Scientist: The target is a Bacillales protein with a ribosomal protein eL8/eL30/eS12/Gadd45 domain: MDKLYQLLGLAARAGKLVSGEEQVLRAIRSGRAFLVLISQDAAKNAAKKIADKCTYYQVPLSQAGSRRQLGRAVGKGERVVVAVVDPGFSRLMRNRIRVTDGGD

The starting nanobody is: QVQLVESGGGLVRPGGSLRLSCAASGSISSMNLLGWYRQAPGKQRELVARITKKGVTVYADSVKGRFTISRDNAKNAVYLQMNSLKPEDTAVYYCNAFTYSSGGDEYWGQGTQVTVSS

Here is the predicted structure of the unmutated complex.
């Protein structure tokens, strides 16, 4: 978890993340998302909406901490969901977590 | 290791059509994402079209309705049919393959030039 959050901070500084439900859904639908991380405390409706889109567009999805932990990792307030929009950062992060997706 | 080689580029008048092909030296059936990117001089590389393992397609807004991506796993090939070409489609077009599997690999072709000009 600590290494994942360090990678999120690096990706955020590199401009390789989007956050927030609408921006993440847009990234998924436009083919820019290579990994989606959602907080364990996301509301059921939001989590289902994100998961359904990840399944359809075959984007890996993983739960990763609380909304405060995600927000802190990316240098912001609370964040329920983030999308990694860079394949290199996606690979590094996926090596540290288990993902569920519609990609495989 | 997969090598990707593009072909089918060239000079075409506005309103014309081209079909790009991307031949792979290895199997593409295991690739989660296959796609075409393009880069015009002085601009960043942008996604044009992508097709997933299950056949789900995504297109840049600027090419929707005009371009069609397809894959043929038996021939280890990816195609981009480009119709109603416009000068703003002028770019080098790159074939791309990506897998989410352990280790995750991305492969790029060398690029093929498409020029749309009077």
């Amino acid at each position: 978890m600590d290494k994942l959050y360090q990678l999120l901070g690096l990706a955020a500084r590199a401009g390789k993340l989007v956050s927030g439900e609408e921006q993440v859904l847009r990234a998924i639908r436009s083919g820019r998302a290579f990994l989606v991380l959602i907080s364990q405390d996301a509301a059921k409706n939001a989590a289902k909406k994100i998961a359904d889109k990840c399944t359809y567009y075959q984007v890996p999805l993983s739960q990763a901490g609380s909304r405060r932990q995600l927000g802190r990792a990316v240098g912001k307030g609370e964040r329920v969901v983030v999308a990694v929009v860079d394949p290199g950062f996606s690979r590094l992060m996926r090596n540290r977590i288990r993902v569920t997706d519609g990609g495989d | 290791q997969v090598q990707l080689v593009e072909s089918g580029g060239g000079l075409v008048r506005p309103g014309g059509s081209l079909r790009l092909s991307c031949a792979a030296s290895g199997s593409i059936s295991s690739m989660n994402l296959l796609g075409w990117y393009r880069q015009a001089p002085g601009k960043q590389r942008e996604l044009v079209a992508r097709i997933t393992k299950k056949g789900v397609t995504v297109y840049a807004d600027s090419v929707k309705g005009r371009f069609t991506i397809s894959r043929d796993n038996a021939k280890n090939a990816v195609y981009l049919q480009m119709n109603s070409l416009k000068p703003e489609d002028t770019a080098v077009y790159y074939c791309n393959a990506f897998t989410y599997s352990s280790g995750g690999d991305e492969y790029w072709g060398q690029g093929t030039q498409v020029t749309v000009s009077s």

How does it sit, numbering each chain sequentially rather than by an antibody scheme?

Colleague: All structures and binding outcomes here are computed, not measured. The binder's CDR2 lies across target Ser30, Gly31 and Tyr56 to Gln58. Binder Leu33, Phe98 and Tyr100 gather around target Phe34, and CDR3 reaches the target helix carrying Pro87, Arg91 and Arg94. This design is our template until a mutation improves on it.

Scientist: What does threonine 52 to asparagine do in CDR2?

Colleague: Predicted binding is reduced. Both residues hydrogen-bond to and rest against target Gln58, and the backbone of binder Lys53 adds a bond to it. The contacts don't explain the loss. Threonine stays.

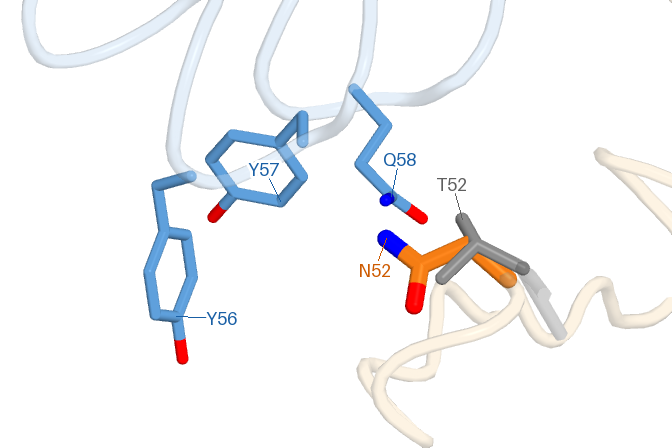
Threonine 52 to asparagine beside target Tyr56, Tyr57 and Gln58, with the old side chain gray, the new one orange and target residues blue. The close-ups each come from a single predicted structure, whose polar contacts are dashed; the discussion ignores those that don't recur across predictions.

Scientist: And valine 56 to leucine, serine 101 to phenylalanine and glycine 103 to arginine together?

Colleague: That variant is predicted to bind much more weakly. Val56 sits against target Tyr56 and Tyr57, while the other two graze target Arg94 and Arg91. The variant cannot be placed reliably. Extra bulk or charge repulsion could be responsible, but no mutation is isolated.

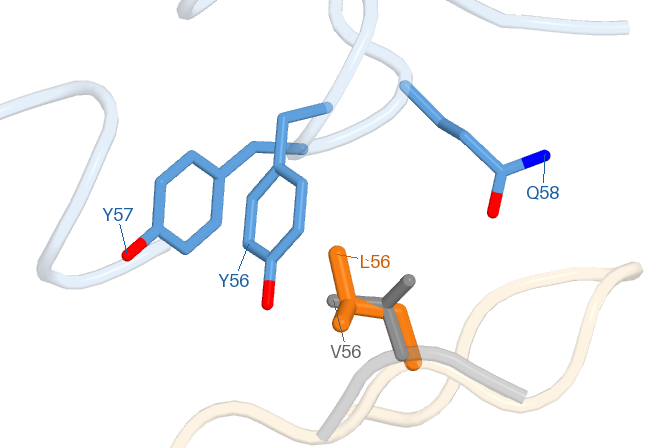
Valine 56 to leucine near target Tyr56, Tyr57 and Gln58.

Scientist: What about tyrosine 100 to asparagine in CDR3?

Colleague: It is expected to hurt badly. The tyrosine lies against target Phe34, Pro60 and Arg94, and its backbone hydrogen-bonds to that arginine. With asparagine, no dependable pose emerges, probably because a small polar side chain cannot cover the same surface.

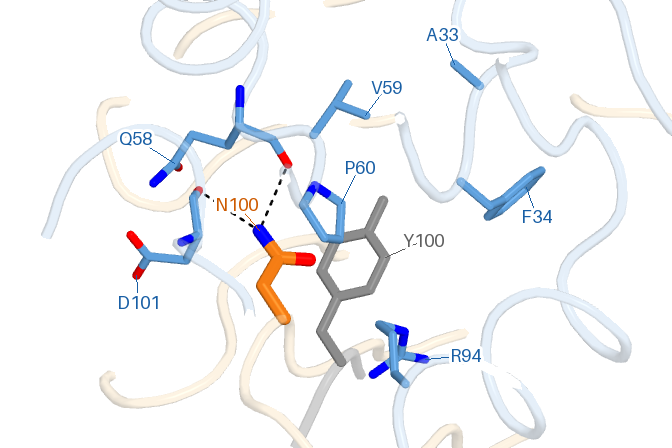
Tyrosine 100 to asparagine among target Phe34, Pro60 and Arg94.

Scientist: How does glutamate 106 to valine fare?

Colleague: It scores below the template. Valine settles against target Pro87, which glutamate only brushes, but binder Tyr100 loses its packing with target Phe34. That may be a poor exchange.

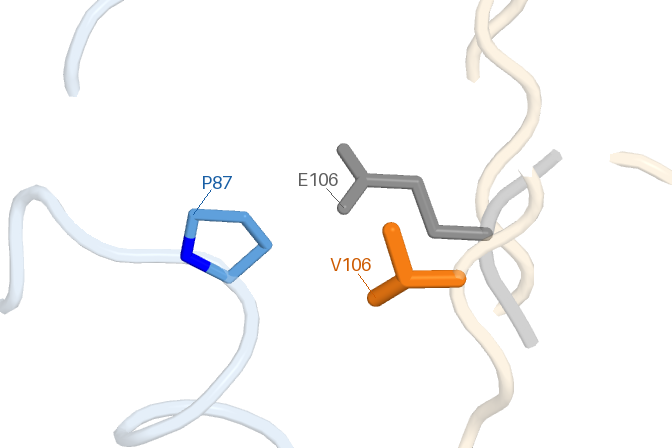
Glutamate 106 to valine beside target Pro87.

Scientist: And glutamate 106 to tyrosine?

Colleague: Predicted binding is sharply reduced. Tyrosine finds no lasting contact, although the backbone of binder Lys53 gains a hydrogen bond to target Gln58. Both replacements remove a negative charge near an arginine-bearing target helix, which may be why glutamate does better.

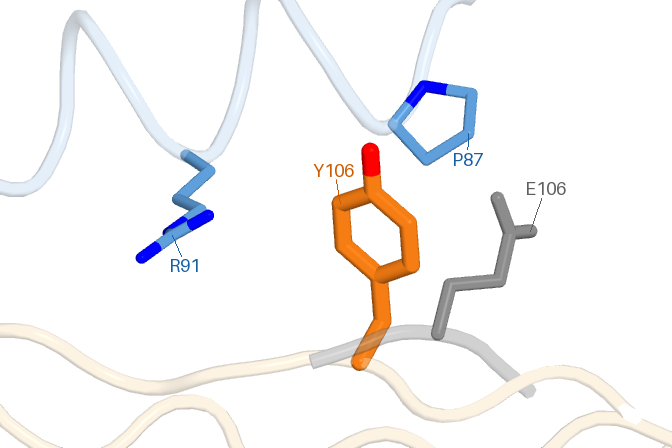
Glutamate 106 to tyrosine near target Pro87 and Arg91.

Scientist: What happens with phenylalanine 98 to glutamate?

Colleague: This step is predicted to be very damaging. The ring contacts target Phe34 and Pro87, and without it the binder's placement is uncertain. Burying a charge against those nonpolar residues is likely to be costly.

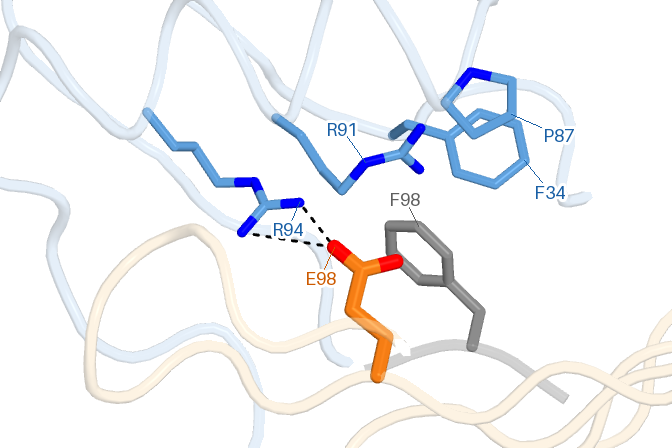
Phenylalanine 98 to glutamate with target Phe34, Pro87, Arg91 and Arg94.

Scientist: What about leucine 33 to phenylalanine in CDR1?

Colleague: The variant is predicted to bind more tightly and becomes the template. Phenylalanine keeps the contact with target Phe34 and also reaches Gln58, so the broader ring plausibly fills the space better. Binder Tyr100 gains a hydrogen bond to the backbone of target Phe34, while its own backbone loses the bond to target Arg94.

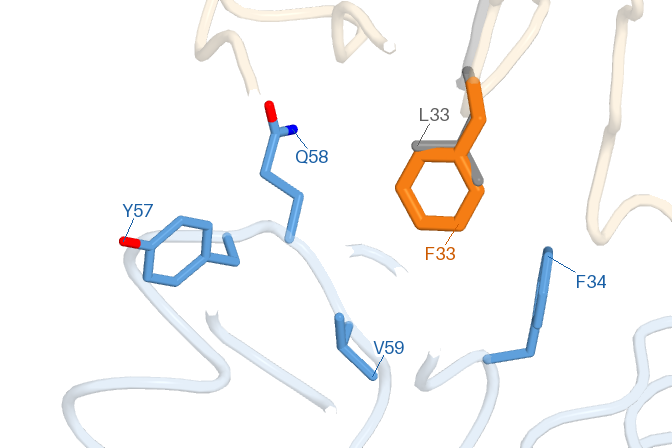
Leucine 33 to phenylalanine beside target Phe34 and Gln58.

Scientist: On that template, what does glycine 103 to asparagine do?

Colleague: Predicted binding is essentially unchanged, so glycine stays. Neither residue holds a contact with the target. Binder Phe33 loses touch with target Gln58, suggesting that this contact is not the main source of its advantage.

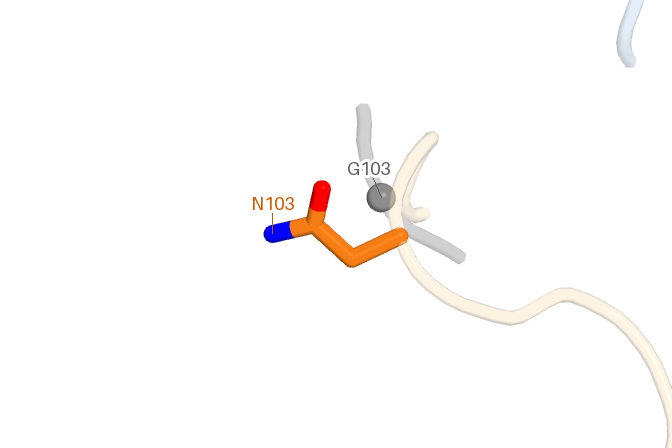
Glycine 103 to asparagine, with no target residue close enough to draw.

Scientist: Suppose we combine phenylalanine 33 to leucine, valine 56 to alanine and tyrosine 100 to phenylalanine?

Colleague: The combination scores far below the template and has no trustworthy pose. It removes a ring beside target Phe34, shortens the side chain facing target Tyr56 and Tyr57, and deletes the hydroxyl that bonds to the target backbone. Any of these could contribute.

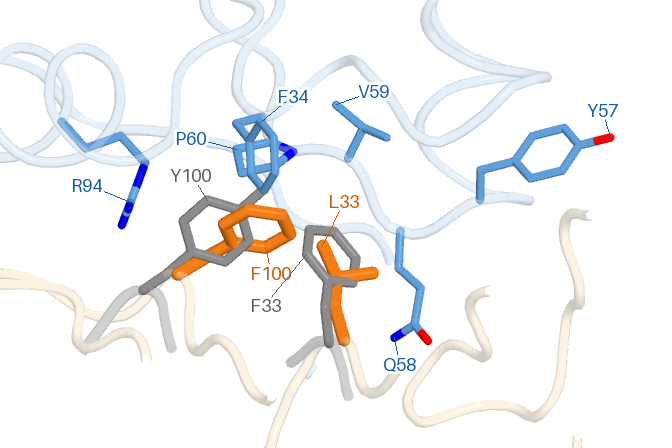
Tyrosine 100 to phenylalanine and phenylalanine 33 to leucine around target Phe34, Gln58 and Pro60.

Scientist: And asparagine 32 to serine, valine 58 to serine and serine 102 to proline?

Colleague: Predicted binding is improved, and all three enter the template. Binder Ser32 hydrogen-bonds to target Asp104, where asparagine had no stable partner. Binder Ser58 gives up valine's contact with target Tyr57, stays against Ser30 and bonds to the backbone of Arg29. Pro102 loses serine's faint contacts with target Arg91 and Arg98.

Elsewhere, binder Leu47 now meets target Arg32, and binder Arg50 bonds to the backbone of target Ala33. Polar groups seem to suit this stretch of backbone, but the credit cannot be divided among the mutations.

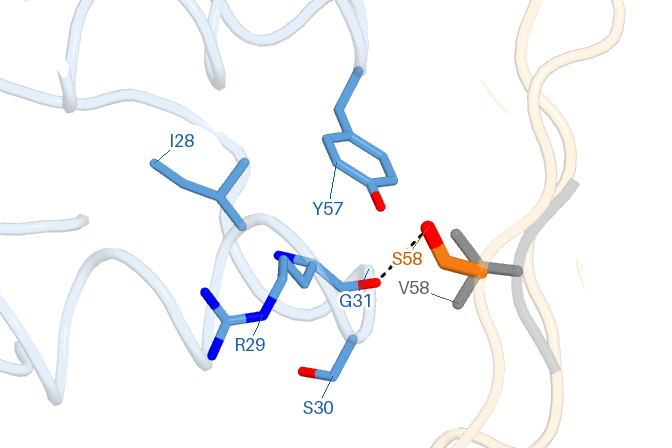
Valine 58 to serine near target Arg29, Ser30 and Tyr57.

Scientist: What comes of arginine 50 to serine, lysine 53 to asparagine and aspartate 105 to serine?

Colleague: Together they are expected to hurt greatly, leaving no convincing pose. Arg50 hydrogen-bonds to the target backbone at Gly31 and Ala33, which serine is probably too short to reach. Lys53 only skims target Gln58 and Asp104, and Asp105 skims target Arg91. Losing the arginine is therefore the likeliest cause, though it isn't tested alone.

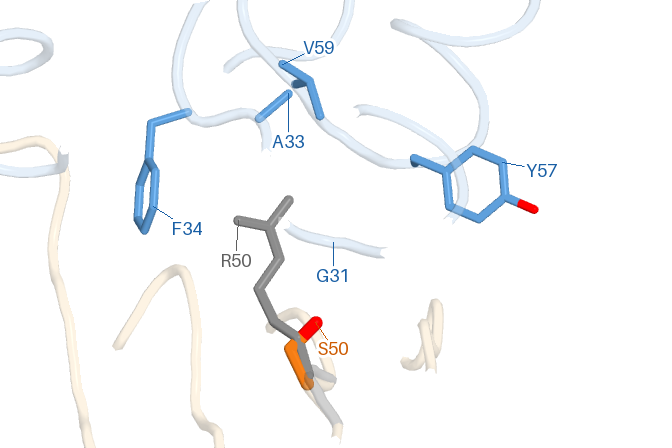
Arginine 50 to serine, laid onto the earlier design's pose, near target Gly31 and Ala33.

Scientist: How about glycine 104 to aspartate in the binder?

Colleague: It is predicted to be advantageous and is carried forward. Glycine offers a backbone hydrogen bond to target Arg91. Aspartate instead lies against that arginine and forms a salt bridge with target Arg94, while binder Tyr100 picks up packing with target Phe34. An acidic side chain appears well matched to this positively charged helix face.

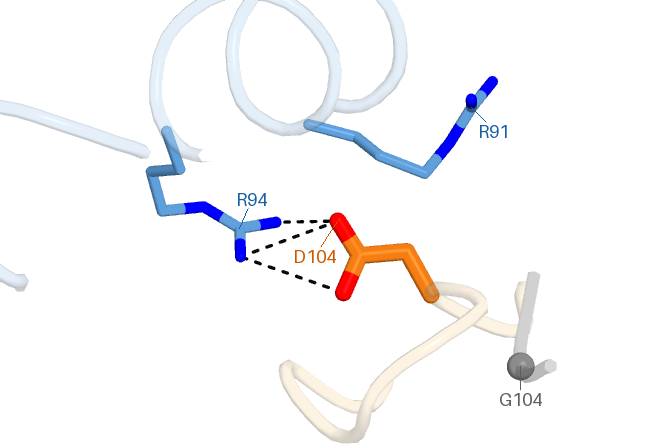
Glycine 104 to aspartate beside target Arg91 and Arg94.

Scientist: What does phenylalanine 33 to leucine do alone in this template?

Colleague: It is predicted to bind far more weakly. Leucine still touches target Phe34, but binder Arg50 and Tyr100 lose their bonds to the target backbone at Ala33 and Phe34. Target Arg91 trades its contact with binder Asp104 for packing and a salt bridge with binder Asp105, which doesn't make up the loss. The ring may help position its neighbours.

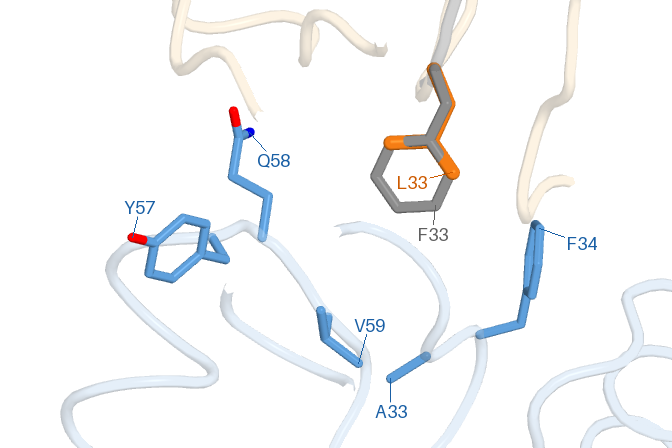
Phenylalanine 33 to leucine near target Ala33, Phe34 and Gln58.

Scientist: And tyrosine 100 to aspartate?

Colleague: Predicted binding is greatly reduced. Aspartate forms salt bridges with target Arg94 and Arg98, and its backbone bonds to Arg98. However, tyrosine's packing and its bond to the target backbone disappear, and binder Asp104 loses its hold on target Arg91 and Arg94. New charge pairs apparently cannot replace the ring, and the two aspartates may compete.

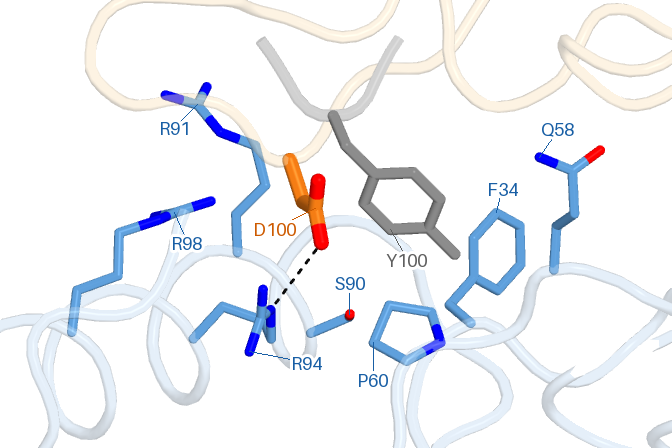
Tyrosine 100 to aspartate among target Phe34, Pro60, Arg94 and Arg98.

Scientist: What about phenylalanine 33 to tryptophan, arginine 50 to tyrosine and glycine 103 to alanine?

Colleague: That step is predicted to be severely damaging, and the pose is unresolved. Tryptophan may crowd target Phe34, and tyrosine is unlikely to reproduce arginine's bonds to target Gly31 and Ala33. Gly103 has only a glancing contact to lose.

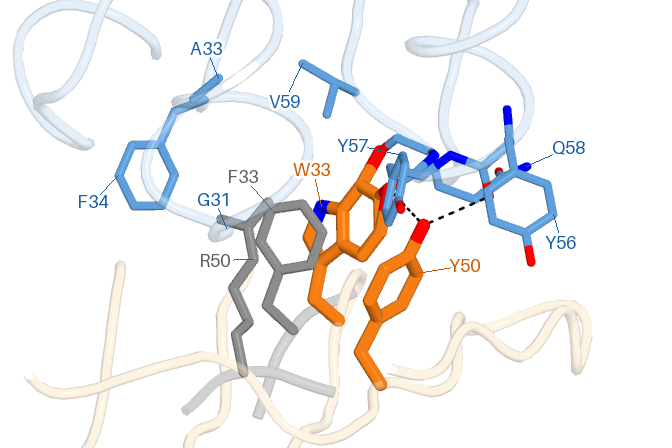
Phenylalanine 33 to tryptophan and arginine 50 to tyrosine near target Gly31, Ala33 and Phe34.

Scientist: And glycine 103 to alanine by itself?

Colleague: It is predicted to be tolerated, with no clear gain, so the template stands. Both residues just brush target Arg91. This points to position 33, position 50 or both as the cause of the previous loss.

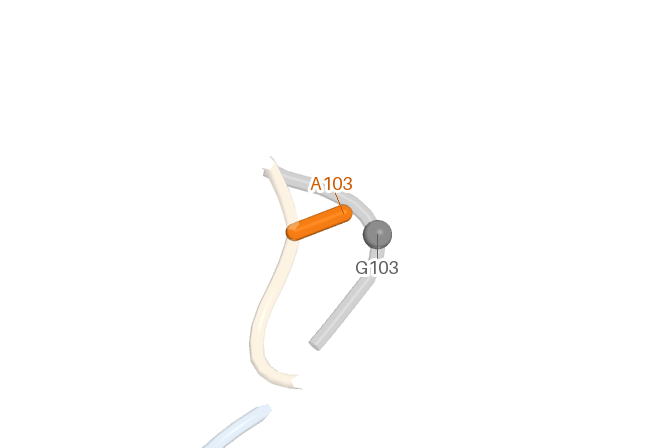
Glycine 103 to alanine, with no target residue near enough to show.

Scientist: Which design comes out best overall?

Colleague: The one carrying Ser32, Phe33, Ser58, Pro102 and Asp104. It has a confidently modelled interface and is predicted to bind much more tightly than the start: QVQLVESGGGLVRPGGSLRLSCAASGSISSMSFLGWYRQAPGKQRELVARITKKGVTSYADSVKGRFTISRDNAKNAVYLQMNSLKPEDTAVYYCNAFTYSPGDDEYWGQGTQVTVSS

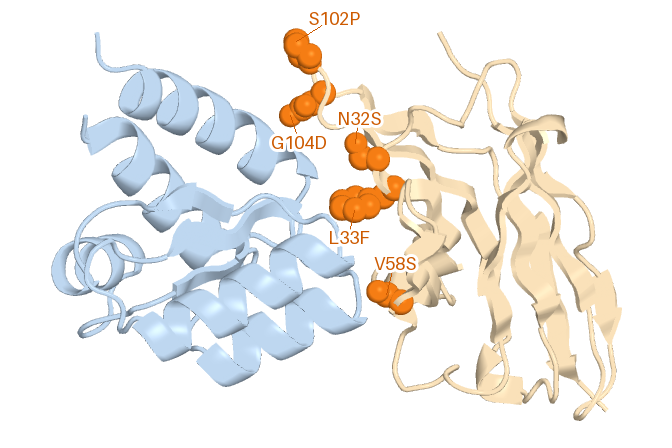
The final complex, with the target pale blue, the binder pale orange and side chains that differ from the start as orange spheres.

Scientist: So what does this target want from a binder?

Colleague: The predictions favor aromatic rings around target Phe34: phenylalanine at binder positions 33 and 98, and tyrosine at 100, whose hydroxyl reaches the target backbone. They also favor aspartate at 104, facing target Arg91 and Arg94. Binder Arg50 and Ser58 supply hydrogen bonds to the target backbone between Arg29 and Ala33, and Val56 meets the two target tyrosines, though the evidence for these three comes from combined mutations. Threonine is preferred over asparagine at 52, beside target Gln58.

They disfavor replacing the rings at 98 or 100 with smaller polar or acidic residues, even for new salt bridges, as well as leucine at 33 and valine or tyrosine at 106. Position 103 accepts alanine or asparagine with little predicted effect.